Designing a minibinder against a cupin domain-containing protein

The starting design is a helical minibinder of 65 residues that rests its first and third helices against a cupin domain-containing protein, largely on the target's strands.

Target sequence: MKHITIEQADSAAQSMGTEHFSGAATGAPLHRSDAPHAVNASLVRFERGVQNNWHRHEGGQLLHVVEGEGWVQARSAAPIRLRPGDSVSTAGAEEHWHGATAQSSMAHLAFSLGETEWLEPSPPQT

Starting binder sequence: SFSLEEYKESFQELIEFLKEEYEEKHGDDSYDEIFDFFSEAIENSDSVDDMFNLMRILLLIILKH

The predicted pose of the binder on its target:
């Protein structure tokens, strides 16, 4: 089992690239295992206005906001504003996106179960 | 797809990760009973939704603002 602390996270941060993110975001891997299913913990930082694409996690995802303000949206639902201390769960296979608001950066912990399937870009929020 | 038991295994792994993070940050084991309570609650759960709710509550308790 591989593990780094949340306090060490920024030293391990890596660019998420732009294939599935609308701009600059970083992910710091905190925990990962692969058997029998992937179990991931990470600290993710979005620059102001940056959103990821629609996606789903085979077993679902927990998010916990630690800094800034963001959005999360499930299909056929309105976007929900996220603030520090907010936690969100998405069910297995539930399609969603999340990211920073147009006015703030945002950072959250992510606990993701199973494989990720990336989909189309999310609608820009104002 | 995830079975109920696979969810339990995955959440137990996350609880252990969170426990190690807490002990590292705070230099003690003062919350061991809280982690034990949530580990037991996950193990006895019959509902995936309840397990996600339990994990959100645990995060609220250990990641105070």
């Amino acid at each position: 089992m591989k593990h780094i602390t949340i306090e060490q996270a920024d030293s391990a941060a890596q660019s998420m690239g732009t294939e599935h993110f609308s701009g600059a975001a970083t992910g710091a891997p905190l925990h990962r295992s692969d058997a029998p299913h992937a179990v991931n913990a990470s600290l993710v930082r979005f620059e102001r206005g940056v959103q990821n694409n629609w996606h789903r996690h085979e077993g679902g995802q927990l998010l916990h906001v630690v800094e800034g303000e963001g959005w999360v949206q499930a299909r056929s639902a309105a976007p929900i504003r996220l603030r520090p201390g907010d936690s969100v769960s998405t069910a297995g296979a539930e399609e969603h996106w999340h990211g920073a608001t147009a006015q703030s950066s945002m950072a959250h912990l992510a606990f993701s179960l199973g494989e990720t399937e990336w989909l189309e870009p999310s609608p820009p929020q104002t | 797809s995830f079975s109920l038991e696979e969810y339990k295994e995955s959440f137990q792994e996350l609880i252990e990760f969170l426990k190690e993070e807490y002990e590292e940050k705070h230099g003690d084991d003062s919350y061991d009973e809280i982690f034990d309570f949530f580990s037991e609650a996950i193990e006895n759960s019959d509902s995936v939704d309840d397990m996600f709710n339990l994990m959100r509550i645990l995060l609220l308790i250990i990641l105070k603002h």

Near the binder's N-terminus, Phe2 lies among the target's His37, Glu58, Gly59, Leu113 and Gly114. Helix 1 then runs across the target's Leu113, Val39 and Phe111 toward Thr5 and Ile6, while helix 3 covers Leu62, His64 and the strand from Ser87 to Ser89. All structures and binding outcomes here are computational predictions, and none has been measured. Each candidate carries one binder mutation and is compared with the best design so far.

1. With M55K, in helix 3, predicted affinity is much lower. Met55 rests on the target's Leu62, whereas the lysine version cannot be placed reliably on the target. Both side chains are long and flexible, but lysine ends in a charge, which probably suits this nonpolar spot poorly. Met55 stays.

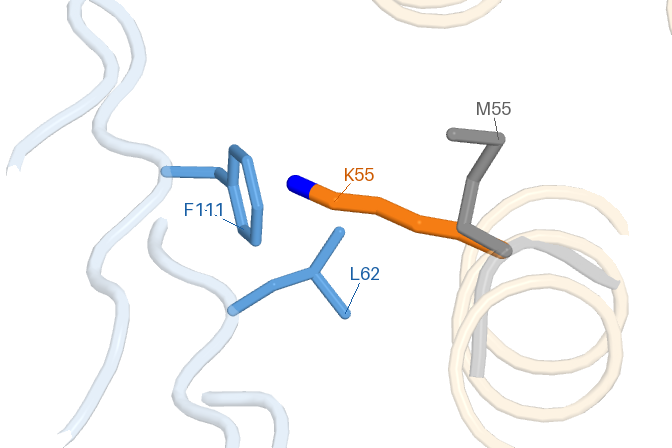
M55K laid onto the earlier design's pose near the target's Leu62 and Phe111, with the old side chain gray, the new one orange and target residues blue. Here and below, any dashes link polar atoms that lie close in one sampled model; some don't hold up in repeat predictions, and the text doesn't count them.

2. L60T, also in helix 3, is expected to help. Leu60 has no consistent contact with the target, and threonine only grazes the target's His64, Gly85 and Ser87. A small polar side chain may suit this polar edge better, although such light contact explains little. This candidate becomes the best design so far.

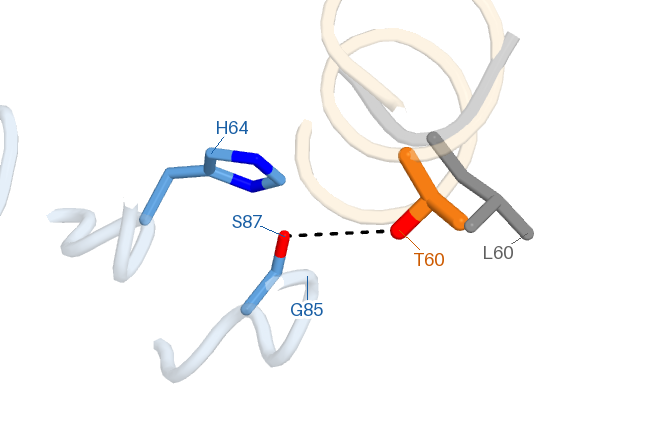
L60T beside the target's His64, Gly85 and Ser87.

3. F2Y, in the N-terminal loop, is expected to hurt badly. Like phenylalanine, tyrosine lies against the target's His37, Glu58, Gly59 and Leu113, and it replaces packing on Gly114 with a hydrogen bond to that residue's backbone. These contacts do not explain so large a loss, though the added hydroxyl may be costly to accommodate. Phe2 is kept.

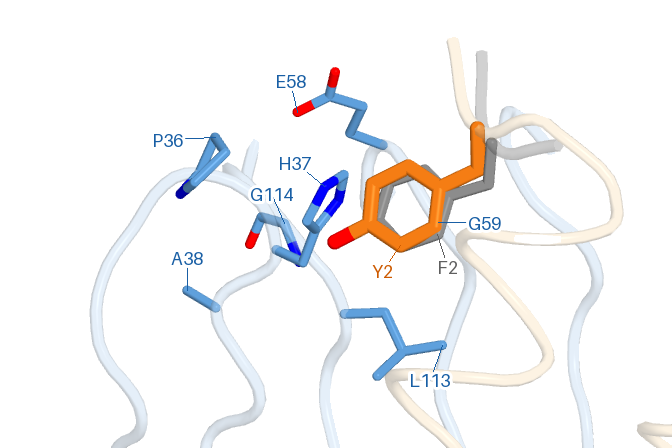
F2Y among the target's His37, Glu58, Gly59, Leu113 and Gly114.

4. For R56Y, in helix 3, predicted affinity falls sharply. Arg56 lies along the target's Ser87 and Val88, but with tyrosine no convincing binding arrangement emerges. A broad, rigid ring may be unable to settle against this strand as a flexible chain can. The mutation is dropped.

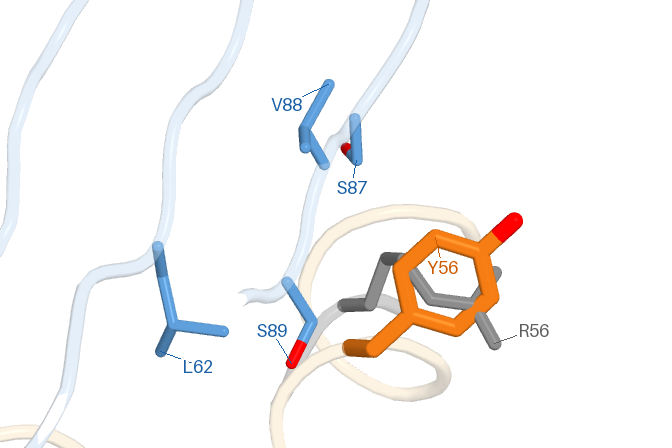
R56Y near the target's Leu62, Ser87, Val88 and Ser89.

5. E13S, in helix 1, leaves predicted affinity about the same. Glutamate and serine both hydrogen-bond to the target's Ser33, which suggests that this contact needs neither a long side chain nor a negative charge. With nothing gained, Glu13 remains.

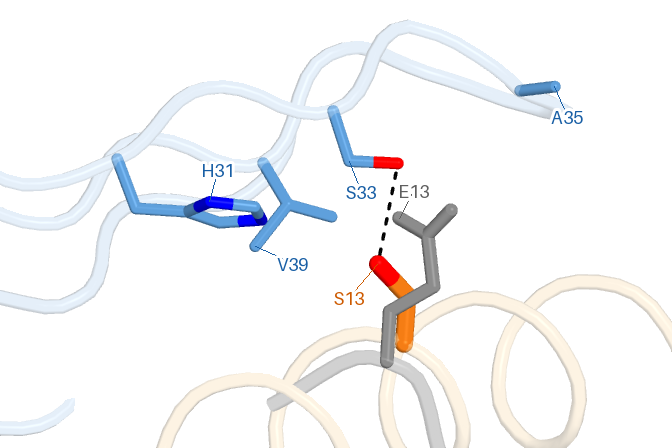
E13S with the target's His31, Ser33 and Val39.

6. R56Q is expected to make little difference. Where arginine lies on the target's Ser87 and Val88, glutamine touches Leu62 and Ser87 and hydrogen-bonds to Ser89 and the Ser87 backbone. The positive charge therefore seems dispensable, yet the hydrogen bonds bring no evident advantage. The design keeps Arg56.

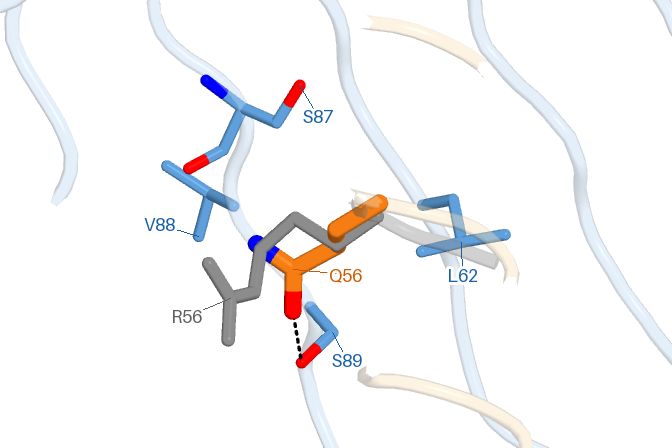
R56Q against the target's Leu62 and Ser87 to Ser89.

7. With F2L, predicted affinity is far lower. Phenylalanine fills the site between the target's His37, Gly59 and Leu113, while the leucine candidate finds no dependable position on the target. Hydrophobicity alone appears insufficient. Taken with the tyrosine result, this points to a preference for a flat ring with no polar tip, so Phe2 stays.

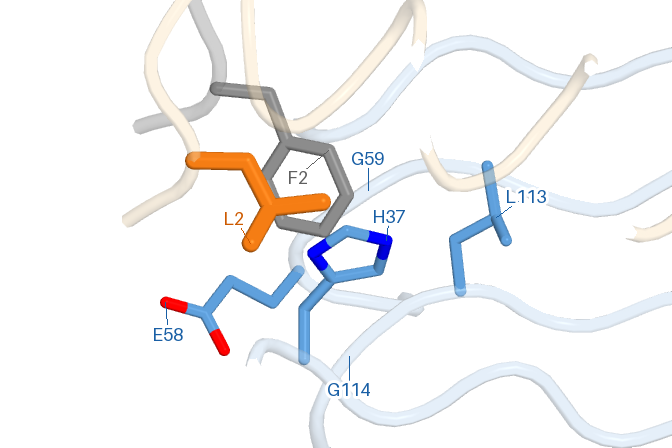
F2L near the target's His37, Gly59 and Leu113.

8. L14T, in the middle of helix 1, is expected to hurt considerably. Leu14 presses on the target's Val39 and Phe111, and with threonine the modelled complex becomes uncertain. Threonine is smaller and brings a hydroxyl to a greasy surface, so it probably covers less while stranding a polar group. It is not adopted.

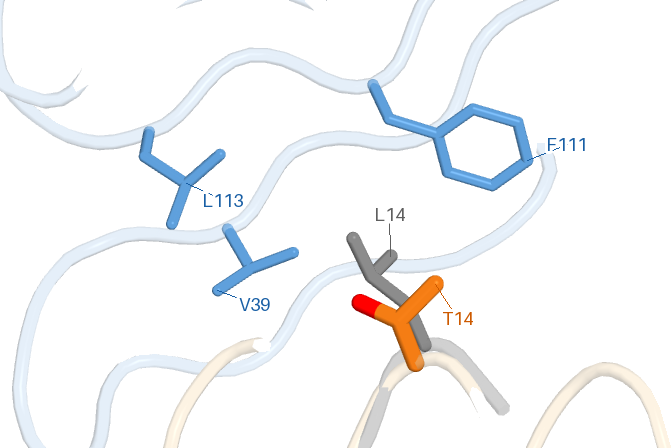
L14T facing the target's Val39, Phe111 and Leu113.

9. For E21D, farther along helix 1, predicted affinity is higher. Glu21 packs against the target's His3, Thr5 and Ile6 and hydrogen-bonds to His3 and the Ile6 backbone. Aspartate gives up His3 but keeps the rest. Its shorter chain may hold the backbone hydrogen bond with less loss of freedom, a benefit that simply tallying contacts would miss. Asp21 joins Thr60 in the best design so far.

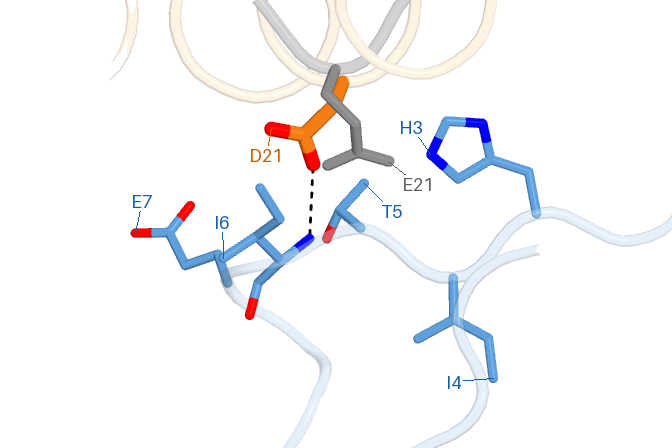
E21D beside the target's His3, Thr5 and Ile6.

10. L18E, in helix 1, lowers predicted affinity greatly. Leu18 touches the target's Phe111, whereas the glutamate candidate yields no trustworthy model of the complex. A carboxylate next to that ring would likely be shielded from water without a compensating partner, and it could also disturb the binder's own packing. Leu18 is retained.

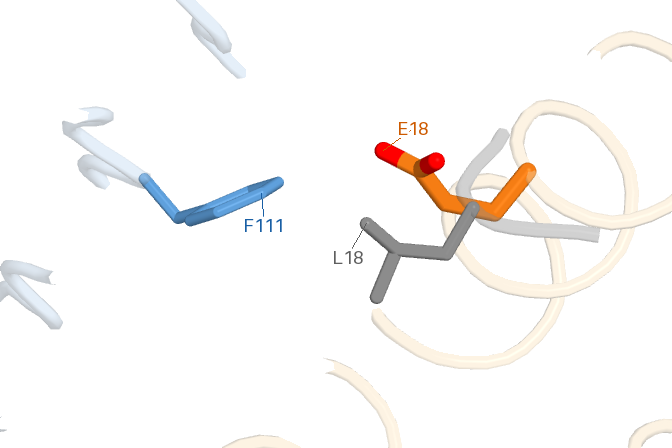
L18E near the target's Phe111.

11. R56L is expected to hurt. In the best design so far, Arg56 lies along the target's Ser87, Val88 and Ser89 and hydrogen-bonds to Ser89. Leucine covers the same stretch and adds Leu62, but cannot form that bond. Its loss may contribute, though this comparison alone does not show that the bond is required. Arg56 stays.

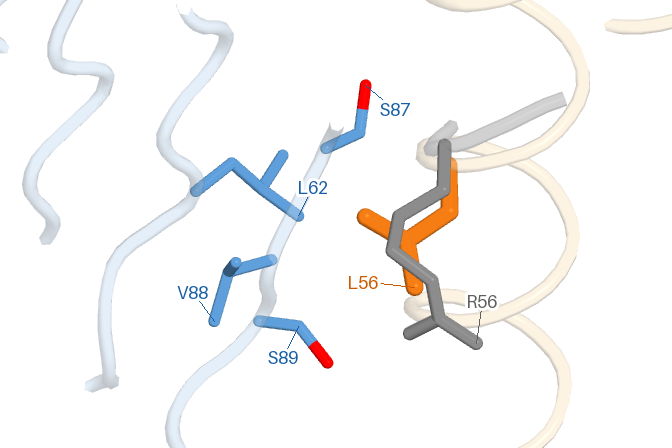
R56L along the target's Leu62, Ser87, Val88 and Ser89.

12. With L14I, predicted affinity rises. Isoleucine meets the same target residues as leucine, Val39 and Phe111. Elsewhere, the binder's Leu59 gains contact with the target's Leu62 and Thr60 forms a hydrogen bond to Ser87, while Leu18 leaves Phe111. The altered shape may seat both helices better. Since isoleucine and threonine both branch near the backbone, threonine's problem was probably its size or polarity. Ile14 is carried forward with Thr60 and Asp21.

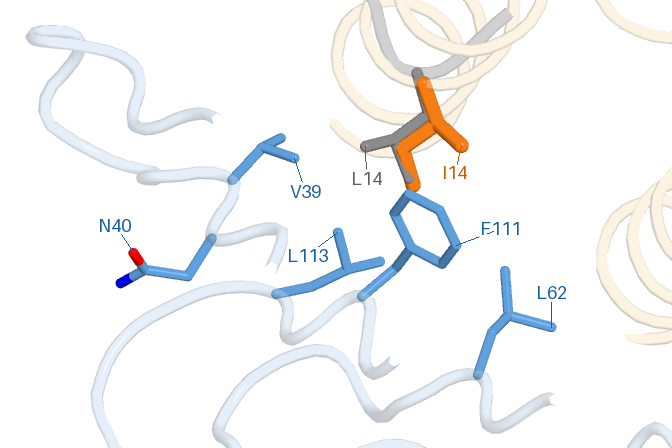
L14I with the target's Val39, Leu62, Phe111 and Leu113.

13. F17W, in helix 1, leaves predicted affinity essentially unchanged. Both rings contact the target's His3, Ile6, Leu30, His31 and Phe111. Tryptophan adds a hydrogen bond to His3, and the binder's Leu18 returns to Phe111. The site seems to have room for a larger aromatic without rewarding it, and Phe17 remains.

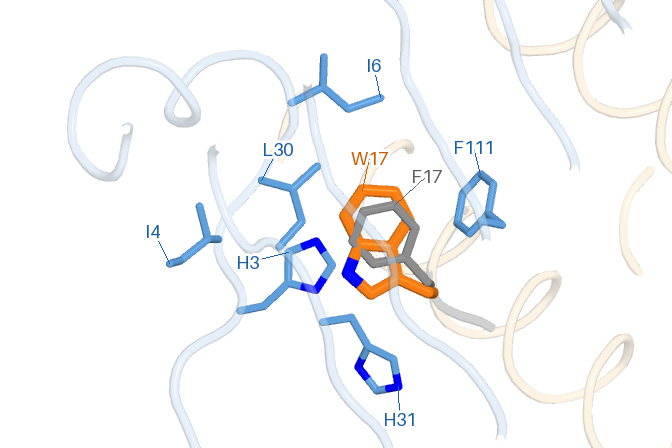
F17W among the target's His3, Ile6, Leu30, His31 and Phe111.

14. E6D, early in helix 1, is expected neither to help nor to hurt appreciably. Either acid rests against the target's His37 and hydrogen-bonds to it. The shortening that helped at binder position 21 does little here, perhaps because both lengths reach the histidine comfortably. Glu6 is kept.

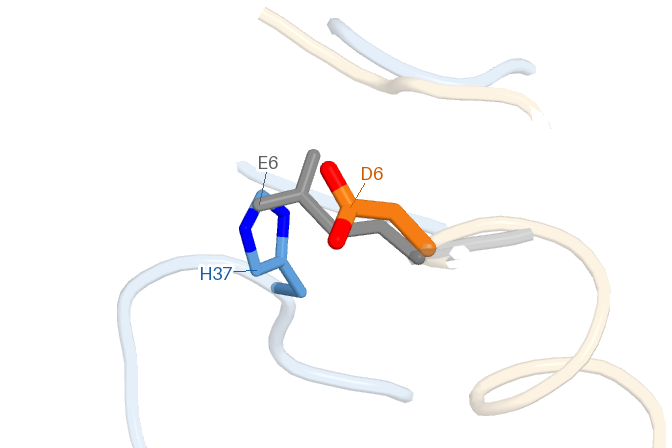
E6D next to the target's His37.

15. R56L, now in the design containing Ile14, gives about the same predicted affinity. Leucine again covers the target's Ser87 to Ser89, adds Leu62 and loses the hydrogen bond to Ser89. The binder's Thr60 also loses its bond to Ser87. The contacts do not explain why the earlier penalty disappears, but evidently neither bond is essential here, and a mutation's effect can depend on the surrounding design. Arg56 is left in place.

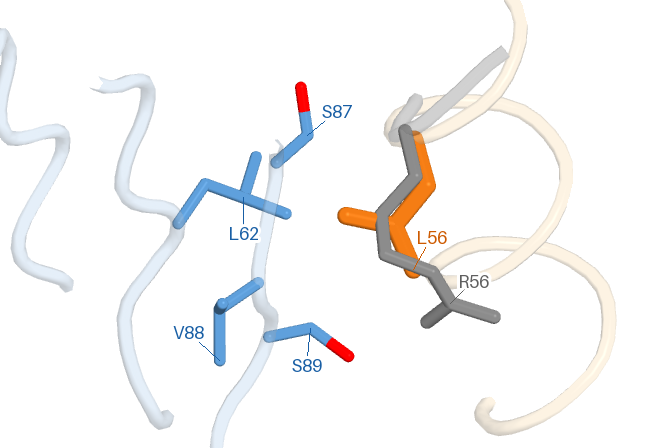
R56L in the Ile14 design, with the target's Leu62 and Ser87 to Ser89.

16. For L59I, in helix 3, predicted affinity holds roughly level. Isoleucine keeps leucine's contacts with the target's Leu62 and Phe111 and also reaches His64. The binder's Leu18 regains Phe111, and its Leu63 touches the target's Ile6. Either branched hydrophobe seems to cover this patch adequately, so the added contacts bring no clear gain and Leu59 stays.

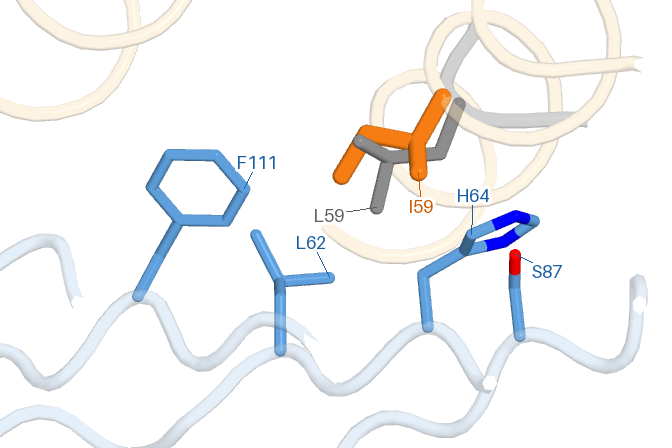
L59I near the target's Leu62, His64 and Phe111.

17. E13N is expected to have little effect. In this design Glu13 hydrogen-bonds to the target's His31 and packs on His31 and Val39. Asparagine trades that packing for hydrogen bonds to both His31 and Ser33, while the binder's Glu9 picks up the target's Pro36. As with serine, a different polar side chain seems to serve equally well. Glu13 is retained.

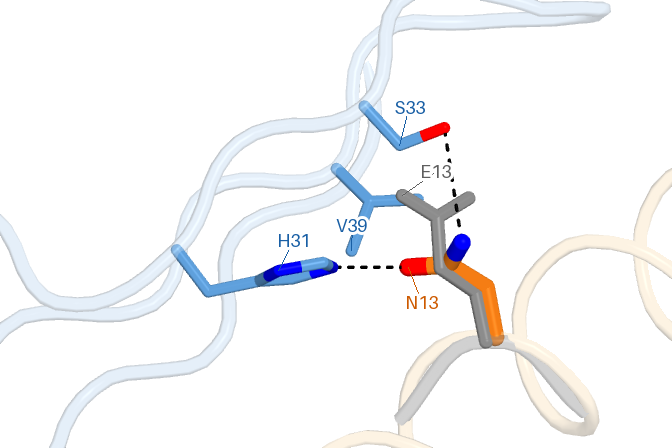
E13N with the target's His31, Ser33 and Val39.

18. With F2Q, predicted affinity drops steeply. Phenylalanine's packing among the target's His37, Glu58, Gly59, Leu113 and Gly114 gives way to a complex that cannot be modelled with confidence. Glutamine is flexible and polar, and its result agrees with those for tyrosine and leucine in suggesting a need for a plain aromatic ring. Phe2 stays.

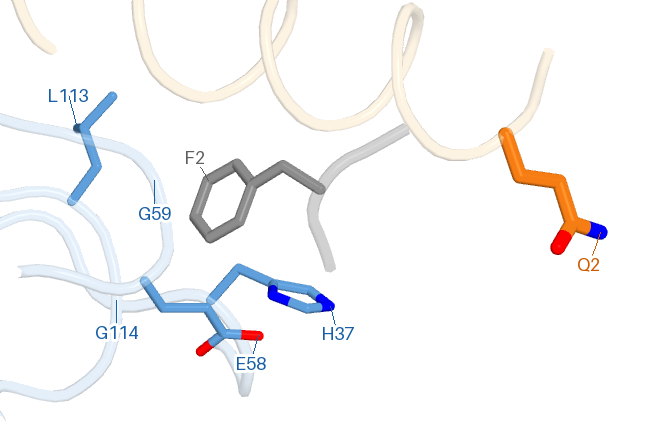
F2Q laid onto the earlier design's pose near the target's His37, Gly59 and Leu113.

The best design overall is candidate 12, which combines L60T, E21D and L14I. Its predicted affinity is much higher than that of the starting design, and its interface is modelled with confidence.

Final binder sequence: SFSLEEYKESFQEIIEFLKEDYEEKHGDDSYDEIFDFFSEAIENSDSVDDMFNLMRILLTIILKH

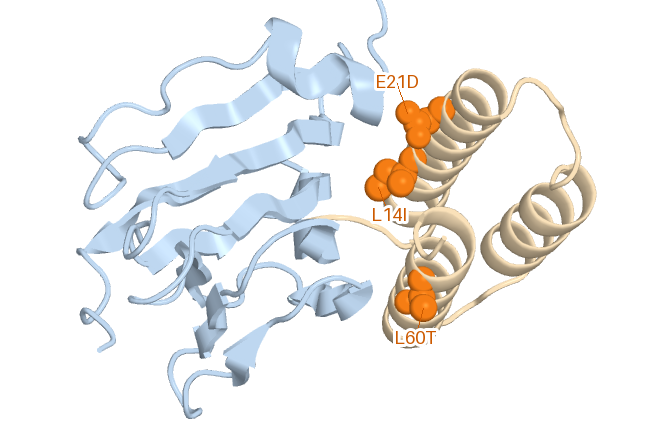
The whole final complex, with the target pale blue, the binder pale orange and the side chains that differ from the start as orange spheres.

For this target, the predictions favor phenylalanine at binder position 2 and nonpolar side chains over the target's Val39, Leu62 and Phe111. On the binder, that means isoleucine ahead of leucine at 14, leucine at 18, methionine at 55, either aromatic tried at 17, and leucine or isoleucine at 59. The binder's Tyr7, Ser10, Phe11, Phe52 and Leu63 also line the interface, but their preferences are untested.

Around that core, the predictions favor short polar side chains at two binder positions: aspartate at 21, reaching the target's Ile6 backbone, and threonine at 60, beside its Ser87. Position 6 accepts either acid, and 13 accepts glutamate, serine or asparagine. Position 56 takes arginine or glutamine, with leucine tolerated in only one setting.

The mutations to avoid, by these predictions, are tyrosine, leucine or glutamine at binder position 2, threonine at 14, glutamate at 18, lysine at 55 and tyrosine at 56. Close fit and a nonpolar center appear to matter more than extra hydrogen bonds.